The starting design is a nanobody modelled against a type II toxin-antitoxin system VapC family toxin from an Acidobacteriota bacterium, where it sits across a mostly helical surface. Every statement about binding here rests on computed structures and outcomes, with nothing measured by experiment.

Target sequence: MAEAAVAGERVLLDASALLAVIYEETGAGEVHEALRGQAVMSAVNVGEVVARLDEDGWTRREVAGVIDGFDLEIVPFDTAAAVLSGEFRSRTRRHAIGLGGRACVATAKQLGIPALTADPVWKKLRLPGVRVRCIGED

Starting nanobody: EVQLVESGGGLVQPGGSLRLSCAASGGTGRIGLLGWFRQAPGKEREFVAAILIRSGIAAYADSVKGRFTISADNSKNTAYLQMNSLKPEDTAVYYCAKFLPGGKYDWGQGTLVTVSS

Residues are numbered sequentially along each chain, without an antibody numbering scheme. The nanobody's CDR2 lays L52 and I57 against a hydrophobic patch formed by the target's V21, L35 and F70. CDR1 and CDR3 meet the target's Y23, E24, D56 and W58, while the framework reaches the target's R61, E62 and D68. Each variant is compared with the baseline, the best design so far, which begins as this nanobody.

Q: The binder's P101, in CDR3, rests against the target's Y23. What follows from P to F at position 101?

A: The predicted effect is negative, and the variant has no reliable placement on the target. Phenylalanine could in principle stack with a tyrosine, but it needs more room than proline and gives up proline's restraint on the loop backbone.

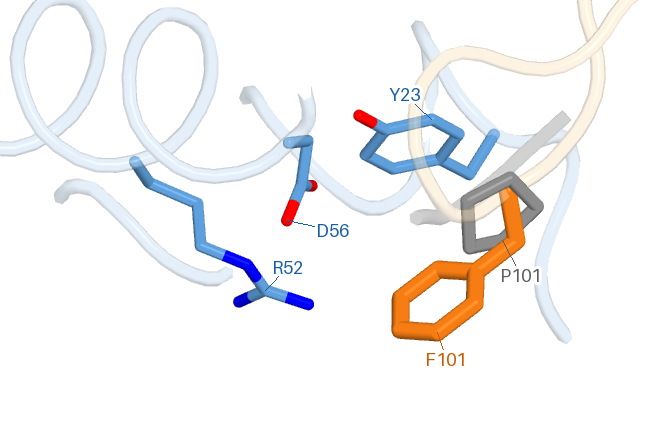
P to F at binder position 101 near the target's Y23, R52 and D56, with the old side chain gray, the new one orange and target residues blue. Throughout, dashed lines are the polar contacts of just the one model drawn; a bond that most other predictions lack is treated as absent in the text.

Q: G103, also in the binder's CDR3, makes a backbone-to-backbone hydrogen bond with the target's D56. How does G to D at position 103 fare?

A: It is computed to be strongly unfavorable, with no dependable binding geometry. The substitution probably puts one negative charge beside another, and it may also forbid a backbone turn that glycine allows.

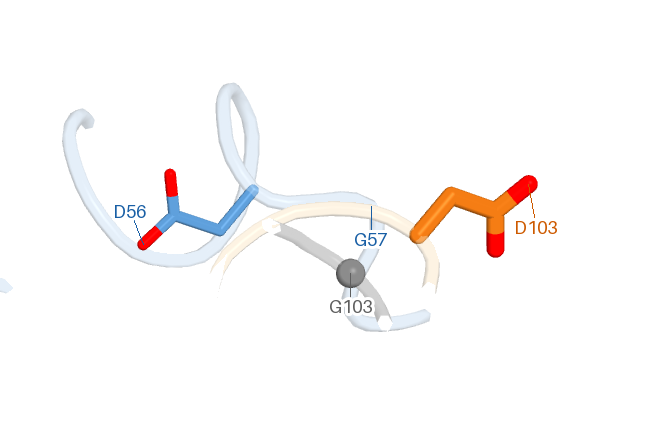
G to D at binder position 103, with the target's D56 and G57.

Q: In CDR1, the binder's G32 only grazes the target's E24. What does G to S at position 32 do?

A: This substitution is computed to be unfavorable, and the complex becomes uncertain. So light a contact explains little, though the loop may need glycine's flexibility or lack space for even a small side chain.

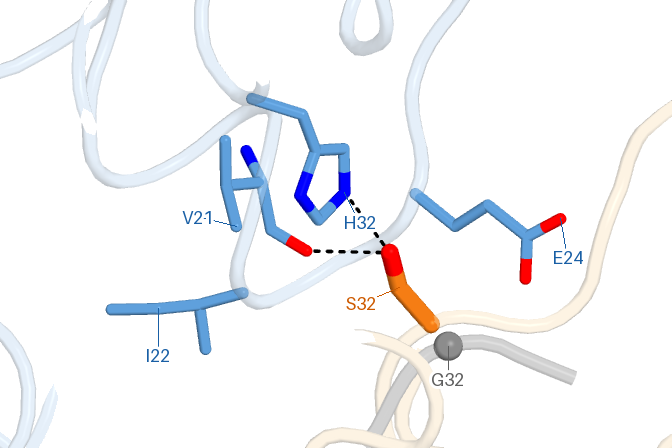
G to S at binder position 32, with the target's V21, I22, E24 and H32.

Q: The binder's L100, in CDR3, brushes the target's Y23. What about L to Y at position 100?

A: Here the predicted effect is negative. No trustworthy arrangement emerges to show why, but a large, rigid ring may crowd the place where the loop approaches the target.

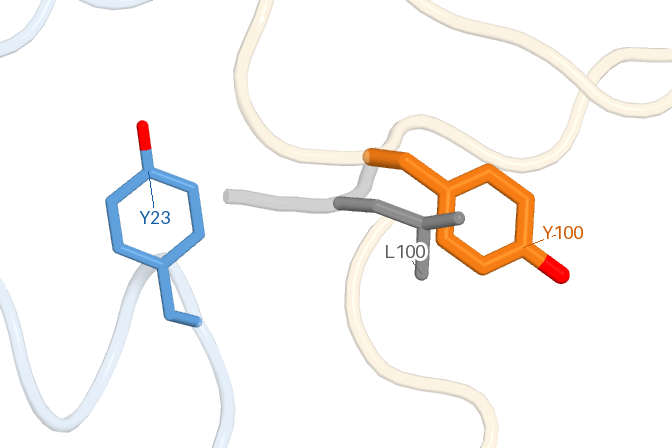
L to Y at binder position 100, with the target's Y23.

Q: R54, in the binder's CDR2, forms a salt bridge with the target's E24, leans on its H32 and has a backbone hydrogen bond with its R36. What comes of R to D at position 54?

A: The charge reversal is computed to be unfavorable and leaves the docking unresolved. Aspartate cannot pair with the target's glutamate and would likely repel it, while offering less length to lie along the histidine.

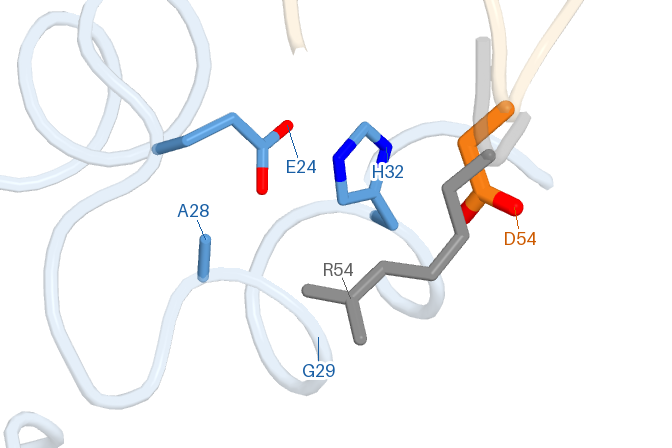
R to D at binder position 54, with the target's E24, G29 and H32.

Q: The binder's L33, in CDR1, sits against the target's W58. How does L to S at position 33 turn out?

A: Its predicted effect is negative, and the nanobody cannot be placed with confidence. A short, polar serine presumably leaves bare the tryptophan surface that leucine covers.

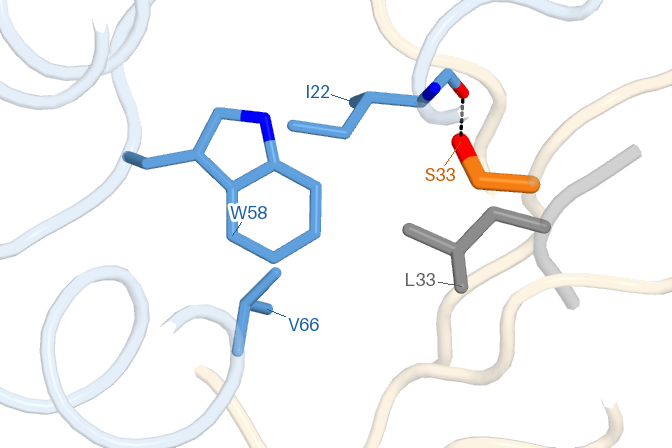
L to S at binder position 33, with the target's I22, W58 and V66.

Q: A59, in the binder's CDR2, nestles against the target's G65 and V66. What happens with A to H at position 59?

A: The variant is computed to be unfavorable, with no well-defined complex. A glycine in a target helix lets a partner come very close, so a methyl group probably fits where an imidazole ring does not.

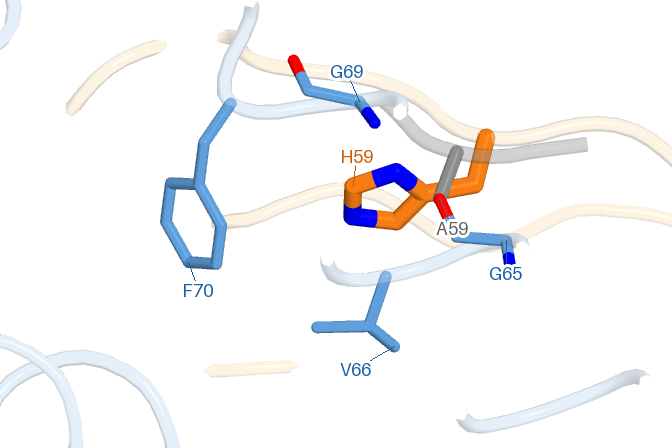
A to H at binder position 59, with the target's G65, V66, G69 and F70.

Q: The binder's R30, in CDR1, lies against the target's E24. What is the result of R to Y at position 30?

A: A negative effect is predicted, and the binding mode is left in doubt. With the target's E24 and E25 side by side, a flexible, positive side chain plausibly suits this loop better than a neutral ring.

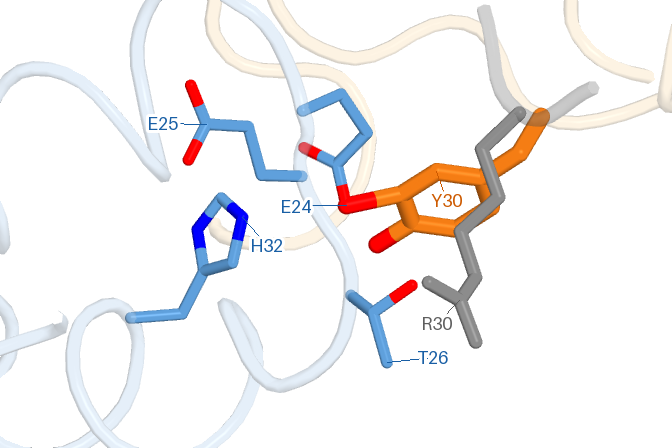
R to Y at binder position 30, with the target's E24, E25, T26 and H32.

Q: The baseline still has P101 against the target's Y23. How does P to I at position 101 compare?

A: Isoleucine is computed to be unfavorable and yields no convincing placement. Since aromatic and aliphatic replacements both lose ground, proline's compact shape or fixed backbone seems to matter more than hydrophobicity alone.

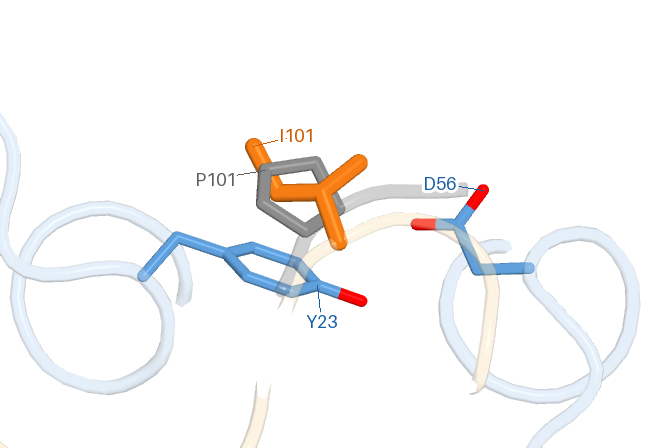
P to I at binder position 101, with the target's Y23 and D56.

Q: F99, in the binder's CDR3, presses on the target's W58. What does F to L at position 99 bring?

A: The predicted effect is negative, with an uncertain fit to the target. Leucine stays hydrophobic but lacks the broad aromatic surface that likely complements tryptophan.

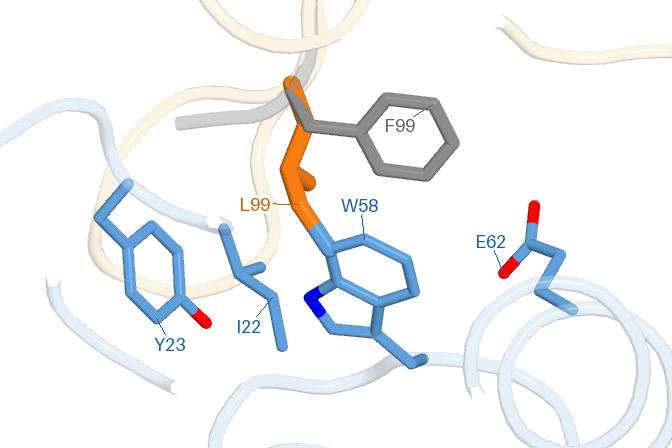
F to L at binder position 99, with the target's I22, Y23, W58 and E62.

Q: The binder's G32 remains in light contact with the target's E24. What about G to K at position 32?

A: This is computed to be unfavorable, and no settled geometry results. Lysine might pair with the glutamate, yet it fares worse than glycine, as serine does. That suggests a constraint of space or backbone shape that complementary charge cannot overcome.

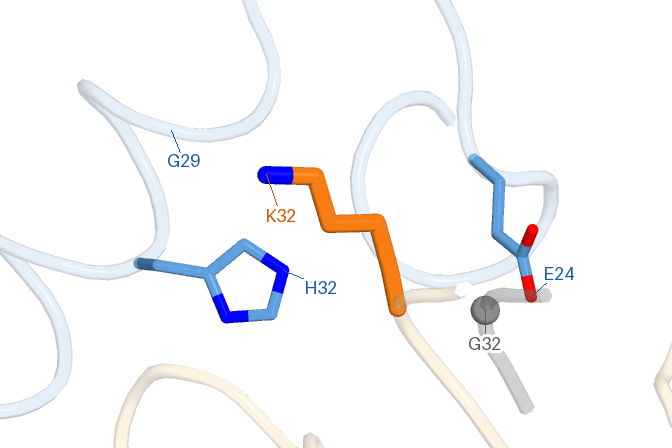
G to K at binder position 32, with the target's E24, G29 and H32.

Q: A58, in the binder's CDR2, only skims the target's G69. What follows from A to P at position 58?

A: The predicted effect is positive, and this variant becomes the baseline. Proline has the same faint contact with the target's G69, while the binder's F99 gains contact with the target's E62. The benefit may be indirect, with proline steadying the backbone between the binder's I57 and A59, both of which touch the target.

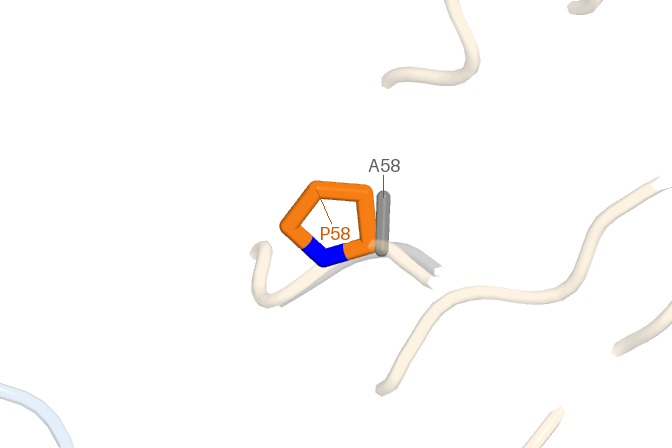
A to P at binder position 58, with no target residue close enough to be drawn.

Q: On the baseline carrying P58, the binder's L100 is still in glancing contact with the target's Y23. What does L to G at position 100 do?

A: Removing the side chain is computed to be favorable, so G100 joins P58 in the baseline. Glycine lightly touches the target's Y23 and W58, and the binder's Y105 now rests against the target's E62. Taken with the tyrosine variant, this suggests that less bulk or more flexibility here helps CDR3 settle.

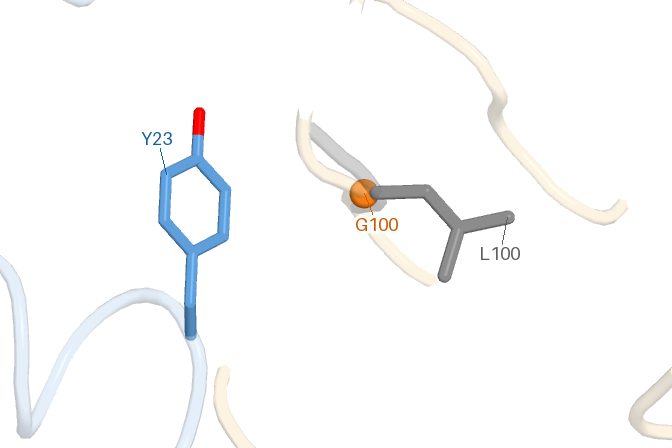
L to G at binder position 100, with the target's Y23.

Q: The binder's F99 now lies against the target's W58 and E62. How does F to I at position 99 fare?

A: Its predicted effect is negative, and F99 stays. Isoleucine keeps the target's W58 but trades E62 for Y23. The binder's L33 loses the target's W58 and V66, its F47 moves from the target's E62 to G65 and V66, and its E46 gains a salt bridge with the target's R61. As with leucine, a smaller aliphatic group seems a poor stand-in for the ring, which may also support neighboring contacts.

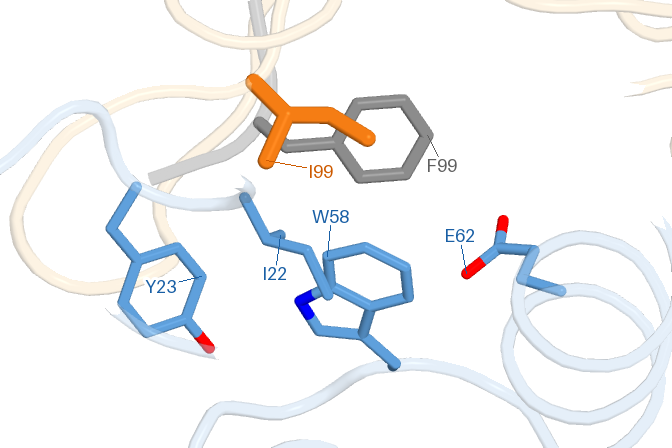
F to I at binder position 99, with the target's I22, Y23, W58 and E62.

Q: The binder's P58 makes only marginal contact with the target's G69. What comes of P to S at position 58?

A: Serine is computed to be strongly unfavorable, so proline is kept. The faint touch on the target's G69 persists, and the binder's A59 even gains contact with the target's G65. Contacts do not explain the drop, but proline's advantage over both alanine and serine is consistent with a role in backbone rigidity.

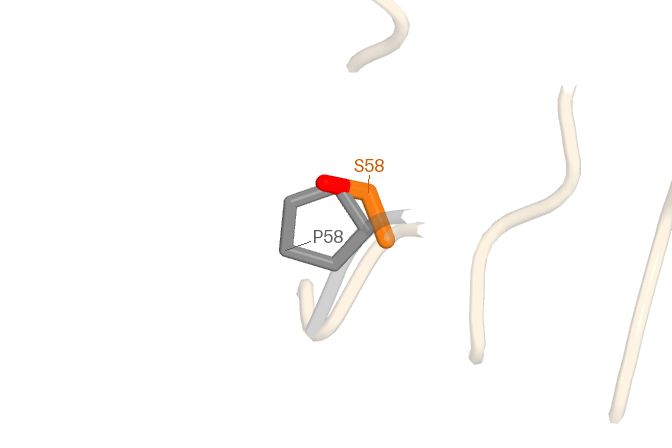
P to S at binder position 58, with no target residue near enough to appear.

Q: Y105, in the binder's CDR3, touches the target's W58 and E62 and hydrogen bonds to that glutamate. What happens with Y to R at position 105?

A: A positive effect is predicted, and R105 enters the baseline alongside P58 and G100. Arginine forms a salt bridge with the target's E62 and gives up the W58 contact. The binder's F99 also loses the target's E62, and its G103 loses the hydrogen bond with the target's D56. The new charge pair apparently outweighs these losses.

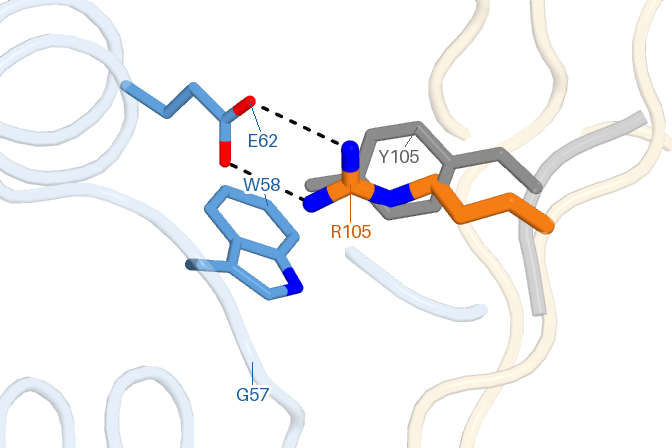
Y to R at binder position 105, with the target's G57, W58 and E62.

Q: The binder's L52, in CDR2, fits against the target's V21, H32 and F70. What is the result of L to Y at position 52?

A: The predicted effect is strongly negative, and the baseline stands. Tyrosine retains only the target's H32, and the nanobody shifts. The binder's R30 leaves the target's E24, and its L33 loses the target's W58 and a backbone hydrogen bond with I22, bonding to E24 instead. The binder's F37 and E44 newly meet the target's W58 and T59, respectively. The hydrophobic patch probably cannot accommodate a longer ring with a polar tip.

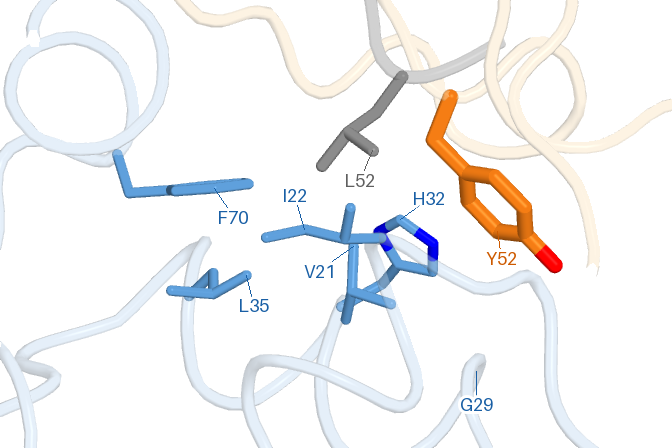
L to Y at binder position 52, with the target's V21, H32, L35 and F70.

The best design overall combines A to P at position 58, L to G at position 100 and Y to R at position 105. Together they are computed to be strongly favorable relative to the start, and the predicted interface is confident.

Final nanobody: EVQLVESGGGLVQPGGSLRLSCAASGGTGRIGLLGWFRQAPGKEREFVAAILIRSGIPAYADSVKGRFTISADNSKNTAYLQMNSLKPEDTAVYYCAKFGPGGKRDWGQGTLVTVSS

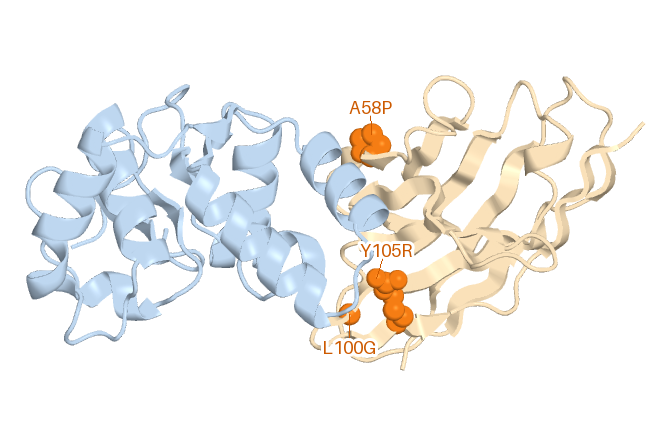
The whole final complex, with the target pale blue, the binder pale orange and the side chains that differ from the start as orange spheres.

For this target, the predictions favor closely fitted hydrophobic side chains flanked by positive charges. The binder's L52 and I57 cover the patch around the target's F70, its L33 and aromatic F99 meet the target's W58, and its compact A59 and P101 suit the target's V66 and Y23, respectively. Arginines at binder positions 30 and 54 face the target's E24, and another at 105 pairs with the target's E62. The binder's F37, F47 and S55 also contribute contacts, though, like I57, they are never varied.

Away from the main contacts, the predictions favor proline at binder position 58 and glycine at 32, 100 and 103, probably for the loop shapes they allow. They argue against extra bulk at binder positions 32, 52, 59, 100 and 101, against smaller side chains at 33 and 99, and against acidic residues facing the target's E24 or D56.